# Mutating a nanobody against a Deferribacter Archease domain-containing protein

The target is an Archease domain-containing protein from Deferribacter.

Target sequence: MEKKFEIVDTTADVGLKVYGKDREEFIKNLLESFYYLCFDKKIENIEDIADKKGYLIEDFDVFVYELLKDLIFYLYAKRVIFRLVELVNSKAVFSLFKSNEDIEIEIKAITKHNFYVLEKDNLIEGNFIFDV

Starting nanobody, numbered sequentially rather than by an antibody scheme: QVQLQESGGGLVQAGGSLRLSCVASGRGANINAMVWFRQAPGKERKFVAAIYRDRTDYAESVKGRFTISRDNAKNTVHLQMNSLKPEDTAVYYCHSYDVREKQDYWGKGTQVTVSS

Modelled complex:
Amino acid sequence: MEKKFEIVDTTADVGLKVYGKDREEFIKNLLESFYYLCFDKKIENIEDIADKKGYLIEDFDVFVYELLKDLIFYLYAKRVIFRLVELVNSKAVFSLFKSNEDIEIEIKAITKHNFYVLEKDNLIEGNFIFDV
Amino acid sequence: QVQLQESGGGLVQAGGSLRLSCVASGRGANINAMVWFRQAPGKERKFVAAIYRDRTDYAESVKGRFTISRDNAKNTVHLQMNSLKPEDTAVYYCHSYDVREKQDYWGKGTQVTVSS
């Protein structure tokens, strides 16, 4: 049984470890874990705002870092969440949705402390530490 | 409880400039995020600009003309509007979501009118 993610809490920050068998699964698990952390539940009450955001992926770890920065900004500035539409030919496309649910935790930033995304042998593991 | 108050609206000729302010007050009023929206008569309220911590974002229709900024010492967010066009005519609202209180706050709005 493959674990999707783990949450690690401390007084001043929170960590996530995220797993996937490939990049698509990893990104889906990353989104699920990030929003589960923010909302303390699985998000159900959302509205499609007919908007999308695309990324060209060169270095996957750089892309993941930039994605996390955008997840934070869109959620806390605009109350917008991402869902993956497709990952094809090093292009990731996300649909944007308005969240109507209460946010439980404010994540202020993704840090570079112990940040990594490692890809080996059909396993991707990411480690992320956030300021809260 | 947070209260938002906009100011700086008015009448201006096309090509002119205005600077809007949104002041947050009340218990625990510490602005991390602020969004400007605008609403023209008979139209839906539309996104204009946002600031959250050290990042900003703008609607395509205002990029290069409008600048959002924050003065943390005064709990104030500004919207500098340059090269104004008649289509910028609207009531401008500031908005903030308070995660701790789980509450959306809206200002009462300030009118901007751009004459041709």
């Amino acid at each position: 049984m493959e674990k999707k993610f783990e949450i690690v809490d401390t007084t001043a920050d929170v960590g996530l470890k995220v797993y996937g068998k490939d990049r698509e699964e990893f990104i889906k698990n990353l989104l699920e874990s990030f929003y589960y952390l923010c909302f303390d539940k699985k998000i159900e009450n959302i509205e499609d705002i007919a908007d999308k955001k695309g990324y060209l992926i060169e270095d996957f770890d750089v892309f993941v870092y930039e994605l996390l920065k955008d997840l934070i900004f869109y959620l806390y500035a605009k109350r917008v969440i991402f869902r993956l539409v497709e990952l094809v030919n090093s292009k990731a496309v996300f649909s944007l949705f308005k969240s109507n649910e209460d946010i439980e935790i404010e994540i202020k930033a993704i840090t570079k402390h112990n940040f990594y995304v490692l890809e080996k042998d059909n396993l991707i593991e990411g480690n992320f530490i956030f300021d809260v | 409880q947070v209260q938002l108050q906009e100011s700086g609206g008015g009448l201006v000729q096309a090509g002119g400039s205005l600077r809007l302010s949104c002041v947050a007050s009340g218990r625990g009023a510490n602005i991390n995020a602020m969004v400007w929206f605008r609403q023209a008569p008979g139209k839906e309220r539309k996104f204009v600009a946002a600031i959250y911590r050290d990042r900003t974002d703008y609607a395509e229709s205002v990029k290069g003309r409008f600048t959002i900024s924050r003065d943390n010492a005064k709990n104030t967010v500004h919207l500098q509007m340059n090269s104004l066009k008649p289509e910028d005519t609207a009531v401008y609202y500031c908005h903030s979501y308070d995660v701790r209180e789980k509450q959306d706050y809206w200002g009462k709005g300030t009118q901007v009118t751009v004459s041709s």

All structures and outcomes here are computed predictions, not laboratory measurements.

## Trial 1: Y52L, T56I and Y97Q

The binder's Y52, in CDR2, lies against target helix residues I72, F73 and Y76 and hydrogen-bonds to E106 and the I107 backbone. Its neighbour T56 grazes F73. In CDR3, Y97 contacts target R79 and I103, bonding to the latter's backbone.

Together, the mutations likely make a far looser binder than the reference, meaning the best design so far, here the starting nanobody. No reliable bound structure emerges, though losing two aromatic rings and their hydrogen bonds is a plausible cause.

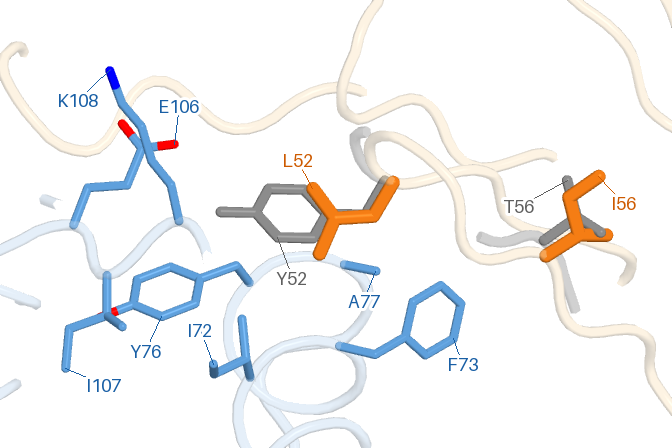
Y52L and T56I near target F73, Y76 and E106, with old side chains gray, new ones orange and target residues blue. The close-ups each come from a single predicted structure, whose polar contacts are dashed; the text goes by what most predictions agree on, which may be fewer bonds.

## Trial 2: D57E and K102Y

D57 in CDR2 touches target F73 and forms a salt bridge with K78. K102 in CDR3 rests against target D102 and pairs with E104.

This variant shows a predicted loss of affinity. E57 keeps F73 but loses K78 and approaches the negative target D70, while Y102 contacts both earlier partners with a hydrogen bond in place of the salt bridge. Either change may be costly. Even a mutation that preserves charge can move it somewhere unfavorable.

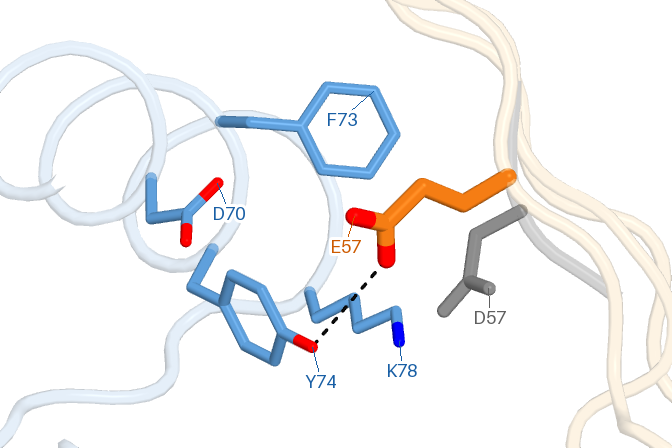
D57E with target D70, F73, Y74 and K78.

## Trial 3: R53L

R53 in CDR2 lies against K108, on a target strand.

R53L leaves the binder's predicted hold tighter than the reference's. Leucine keeps the contact, probably suiting the hydrocarbon part of the lysine while removing repulsion between two positive charges. R53L is carried forward.

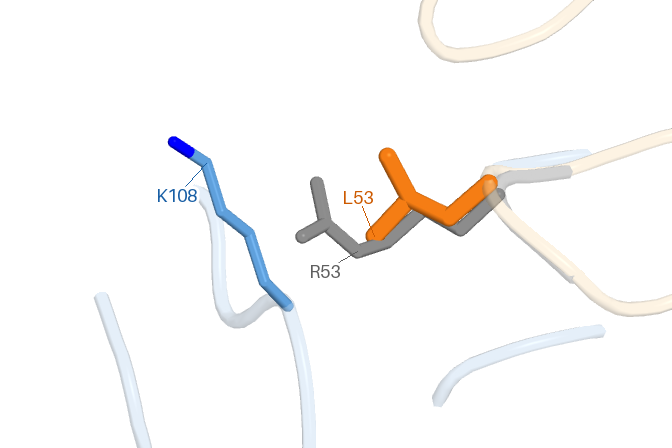
R53L beside target K108.

## Trial 4: R55I and K102S

R55 in CDR2 forms a salt bridge with target D70, bonds to the K69 backbone and leans on F73. The binder's K102 touches target D102 and pairs with E104.

With these mutations, the nanobody is expected to bind less strongly. I55 still meets F73 and S102 still meets D102, but both salt bridges and the hydrogen bond disappear. Packing alone seems a poor substitute.

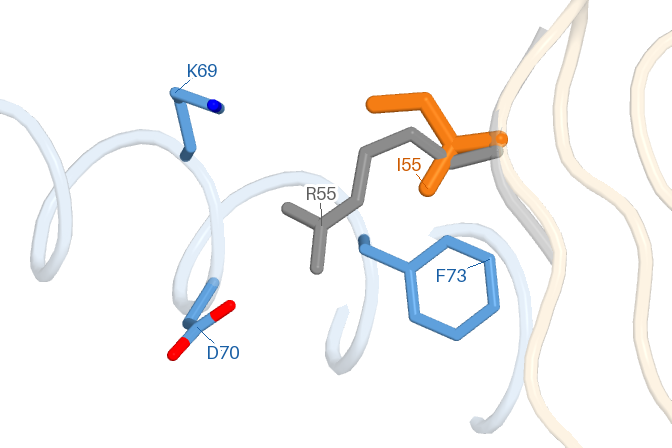
R55I with target K69, D70 and F73.

## Trial 5: Y52L and D57L

In CDR2, Y52 contacts target I72, F73, Y76 and K108 and bonds to E106 and the I107 backbone. D57 touches target F73 and pairs with K78.

The two leucines likely make the binder much looser than the reference. The complex cannot be modelled with confidence. Leucine can supply neither side-chain hydrogen bonds nor charge, so both mutations may contribute.

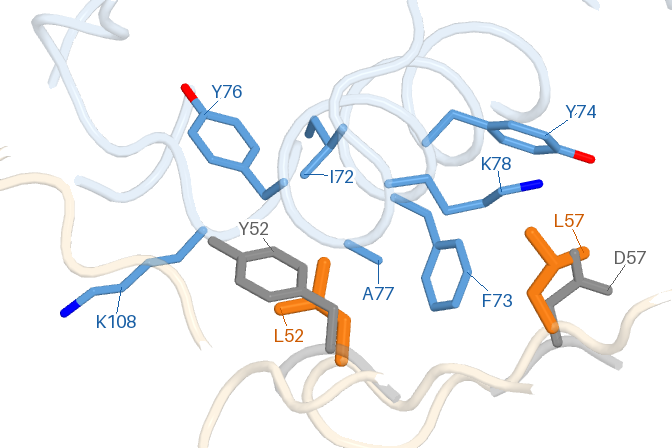
Y52L and D57L near target I72, F73, Y76 and K78.

## Trial 6: A33S

A33 in CDR1 only brushes target Y76 and A77.

The variant's predicted affinity is about level with the reference. Serine adds a hydrogen bond to the Y76 backbone, but this may only repay the cost of taking its hydroxyl out of water. The reference is unchanged.

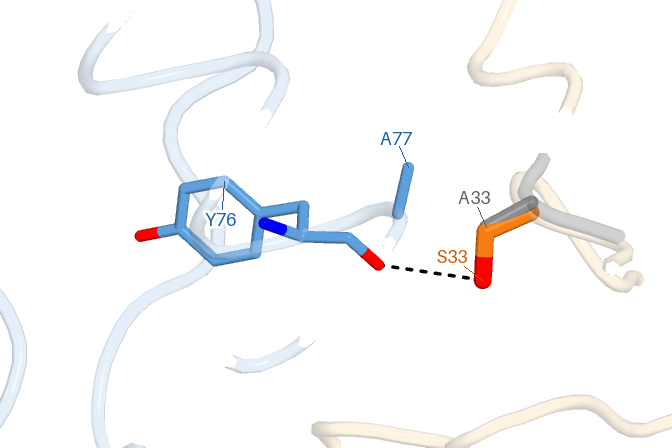
A33S beside target Y76 and A77.

## Trial 7: N32G, A50F and I51L

N32 in CDR1 hydrogen-bonds to target E106. In CDR2, A50 lightly touches target F73, A77 and K78, and I51 grazes F73.

These mutations leave the modelled hold far looser. There is no dependable pose to inspect. Glycine cannot make asparagine's side-chain bond, and phenylalanine may crowd the target helix, but the three effects cannot be separated.

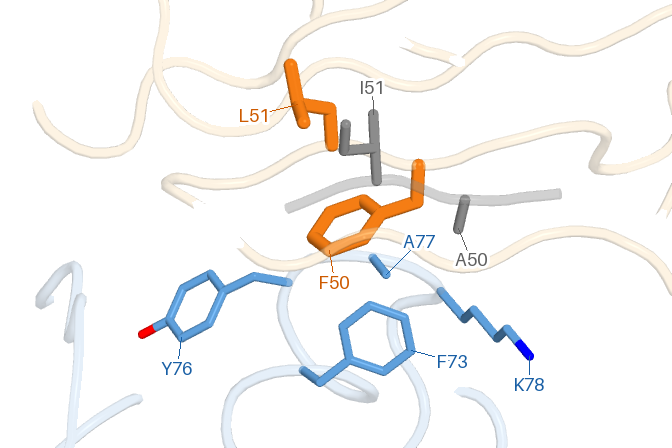
A50F and I51L with target F73, Y76, A77 and K78.

## Trial 8: A33S and M34A

Both positions are in CDR1. A33 skims target Y76 and A77, while M34 has no consistent contact with the target.

Mutated this way, the nanobody is predicted to bind more strongly, and it becomes the reference. S33 again bonds to the Y76 backbone, and A34 finds no lasting partner. Since A33S alone is neutral, M34A makes the difference, by itself or together with the serine. The contacts do not explain how, though a smaller residue might let the loop settle differently.

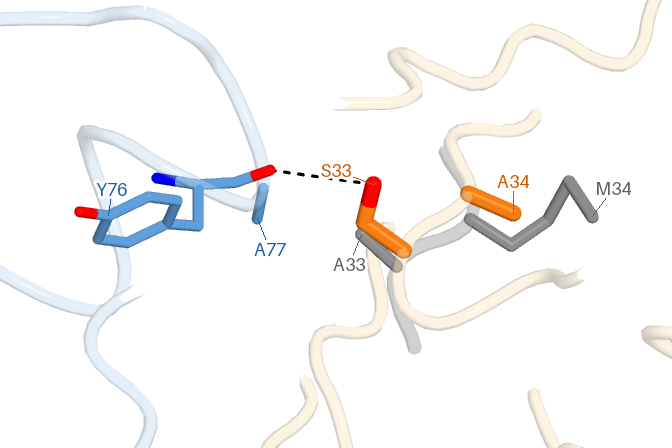
A33S and M34A with target Y76 and A77.

## Trial 9: A50L, V99I and K102P

A50 in CDR2 now rests on target K78. In CDR3, V99 nestles against target Y76, I103 and E106, and K102 touches target D102 and pairs with E104.

The combination likely gives a much looser binder. Its placement on the target is uncertain. Proline removes a charge and restricts the backbone, and the two larger side chains may fit poorly.

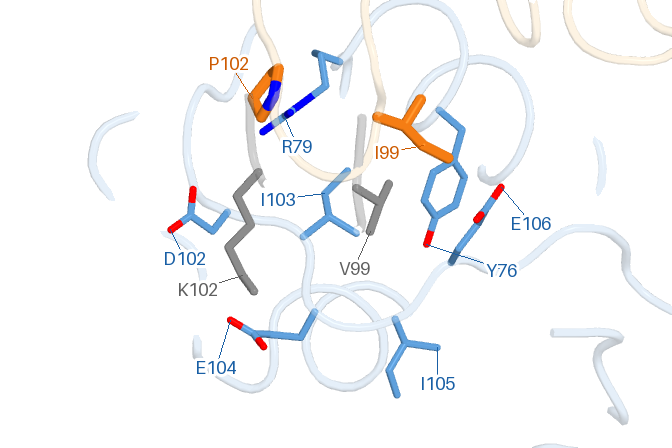
V99I and K102P near target Y76, D102, I103 and E104.

## Trial 10: V35W, R55E and V99F

V35 in CDR1 grazes target A77. R55 in CDR2 engages target K69, D70 and F73, and V99 in CDR3 contacts target Y76, I103 and E106.

The variant shows a large predicted loss of affinity. W35 only brushes A77 and K78, and F99 keeps valine's partners. E55 retains F73 but loses the salt bridge and hydrogen bond. Reversing the charge near D70 is a likely cause, although the added bulk may also matter.

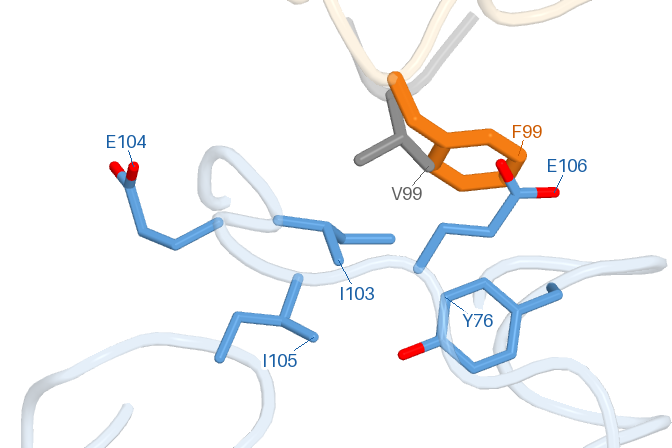
V99F with target Y76, I103 and E106.

## Trial 11: D54E, T56G and D98F

Neither D54 in CDR2 nor D98 in CDR3 contacts the target consistently, and T56 in CDR2 only skims target F73.

The three mutations leave the predicted hold tighter, and all join the reference. The new residues gain no contacts, and the binder's R55 even loses its bond to the target's K69 backbone. The contacts therefore do not explain the gain, which might reflect loop shape or reduced negative charge.

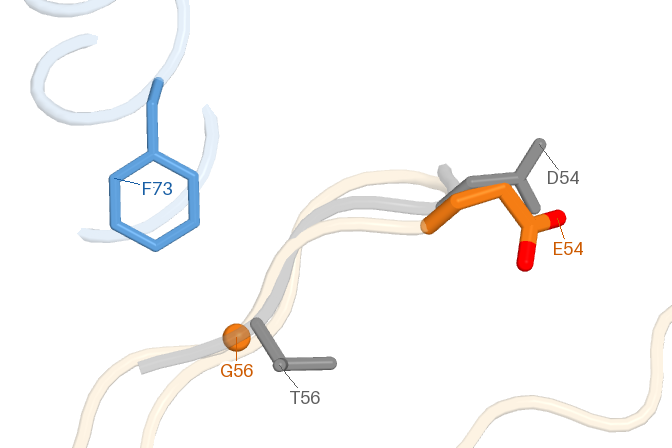
T56G and D54E with target F73.

## Trial 12: G56L

The newly introduced G56 in CDR2 makes only glancing contact with target F73.

With leucine here, the nanobody is expected to bind less strongly. L56 also just grazes F73, and the bond from binder R55 to target K69 returns, so that bond is a poor guide to the outcome. Glycine may allow a backbone shape that larger residues resist.

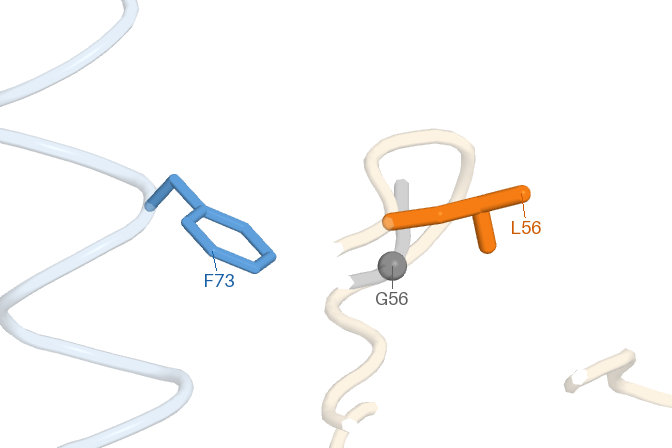
G56L beside target F73.

## Trial 13: Y97D

Y97 in CDR3 lies against target loop residues R79 and I103 and bonds to the I103 backbone.

Y97D likely makes the binder looser than the reference. Aspartate loses I103 and forms a salt bridge with R79, while the binder's D104 loses its own bridge to that arginine. The mutation appears to exchange one ion pair for another at the cost of tyrosine's reach to I103.

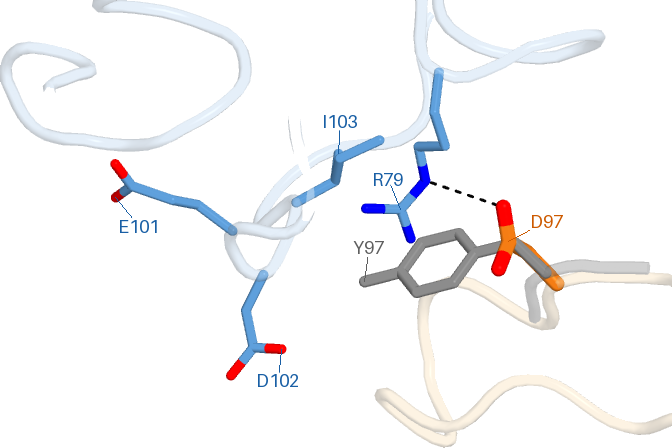
Y97D with target R79 and I103.

## Trial 14: N32P and S33T

In CDR1, N32 hydrogen-bonds to target E106, and S33 to the backbone of target Y76.

Predicted affinity falls sharply for this variant. T33 preserves the backbone bond, but P32 hardly reaches E106. The lost bond and proline's rigidity are plausible causes, though threonine's extra methyl group cannot be excluded.

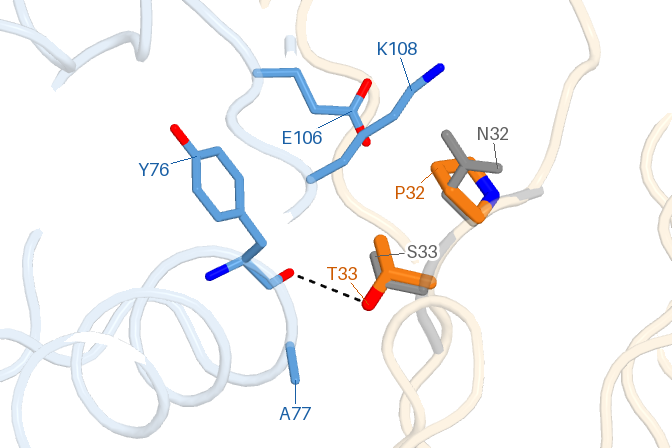
S33T and N32P with target Y76, A77, E106 and K108.

## Trial 15: A50L

The small side chain of A50 in CDR2 sits against target K78.

A50L leaves the computed hold looser. Leucine reaches F73 as well as K78, but the binder's F47 and D57 stop packing against K78, and its S33 loses the bond to target Y76. Extra bulk here probably displaces neighbouring contacts, which also fits the predicted losses in trials 7 and 9.

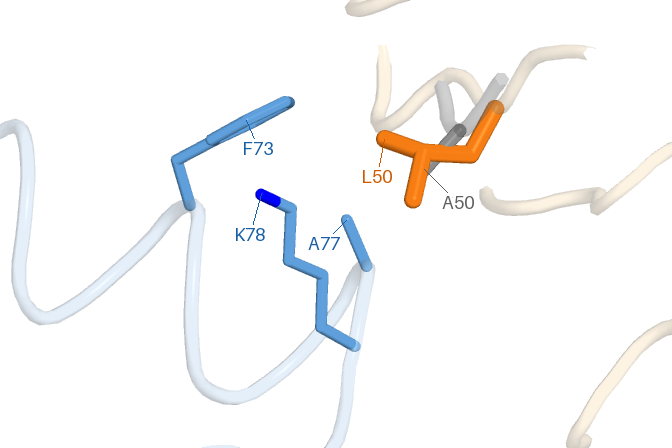
A50L with target F73, A77 and K78.

## Trial 16: V35L

V35 in CDR1 is in marginal contact with target A77.

With V35L, the nanobody is predicted to bind about as strongly as before. Leucine only brushes A77 and K78, apparently adding too little contact to matter. The reference keeps valine.

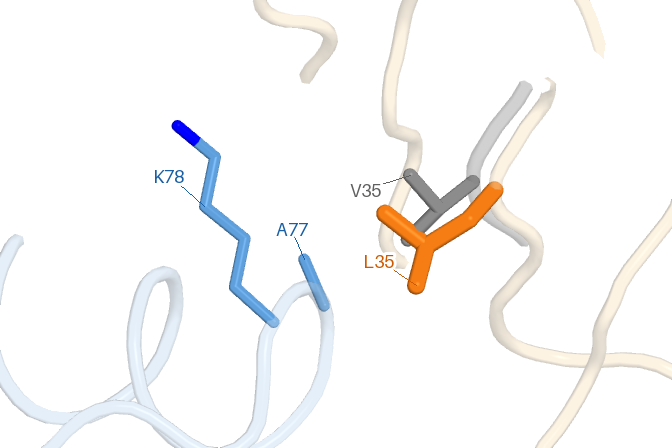
V35L beside target A77 and K78.

## Trial 17: D57M and K102L

D57 in CDR2 contacts target F73 and pairs with K78. K102 in CDR3 contacts target D102 and pairs with E104.

These mutations likely make a far looser binder. M57 lies against F73 and Y74, and L102 against D102, but both salt bridges vanish. Binder A50 loses K78 and Y97 loses its backbone bond, although R55 regains its bond to K69. As in trial 2, the result suggests that at least one of these ion pairs matters.

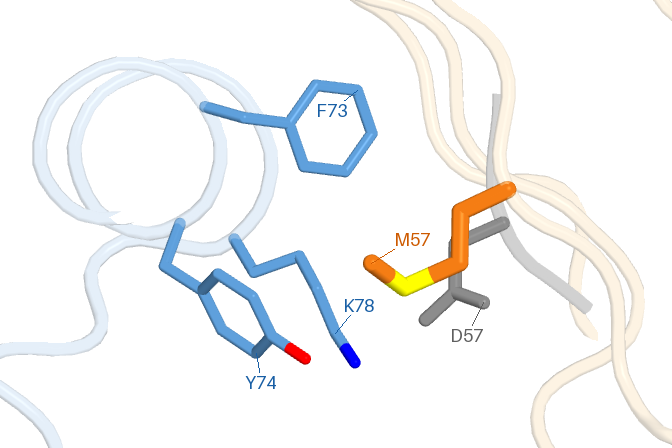
D57M with target F73, Y74 and K78.

## Trial 18: Y52L, V99I and D104E

Y52 in CDR2 contacts target I72, F73, Y76, A77 and E106, bonding to E106 and the I107 backbone. In CDR3, V99 meets target Y76, I103 and E106, and D104 pairs with target R79.

The variant shows a large predicted affinity loss. The binder's I99 and E104 keep the existing contacts, whereas L52 retains only I72, F73 and Y76 and loses both hydrogen bonds. Y52L is the leading suspect, since every variant containing it fares much worse, but it is never tested alone.

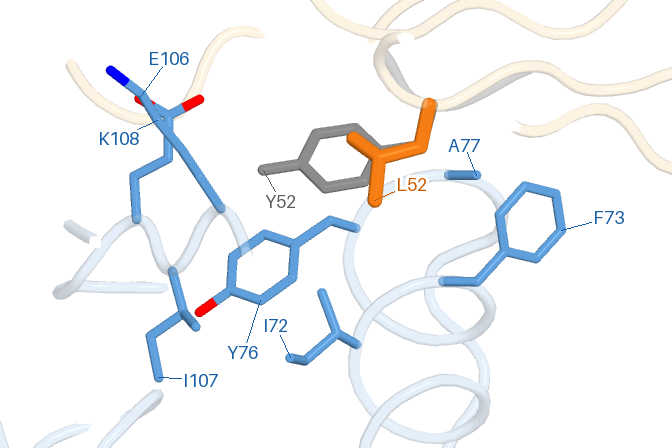
Y52L with target I72, F73, Y76, E106 and I107.

## The final design

The best design is the reference from trial 11, carrying A33S, M34A, R53L, D54E, T56G and D98F. Its interface is modelled with confidence, and it is predicted to bind far more strongly than the starting nanobody.

Final sequence: QVQLQESGGGLVQAGGSLRLSCVASGRGANINSAVWFRQAPGKERKFVAAIYLERGDYAESVKGRFTISRDNAKNTVHLQMNSLKPEDTAVYYCHSYFVREKQDYWGKGTQVTVSS

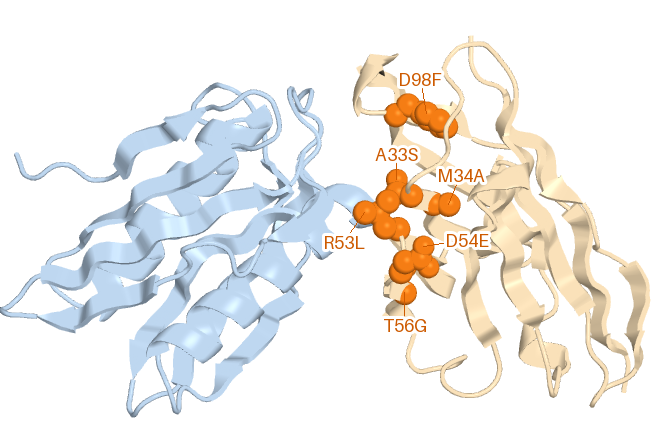
The whole final complex, with the target pale blue, the binder pale orange and side chains that differ from the start as orange spheres.

## What this target wants from a binder

The predictions favor tyrosines that both pack and hydrogen-bond: binder Y52 between the target helix and the E106–I107 loop, and Y97 against target R79 and I103. Binder V99 adds nonpolar packing, and N32 offers a hydrogen bond to target E106.

Around these, the favored designs keep complementary charges, with binder R55, D57, K102 and D104 meeting target D70, K78, E104 and R79, respectively. Much of this evidence comes from combined mutations, so individual contributions remain uncertain.

The predictions also favor leucine over arginine at binder position 53, opposite target K108, and small residues at 50, 56 and, alongside S33, 34. They argue against adding bulk at 50 or 56, replacing the interface tyrosines, putting proline at 32 or 102, and trading salt bridges for nonpolar contact.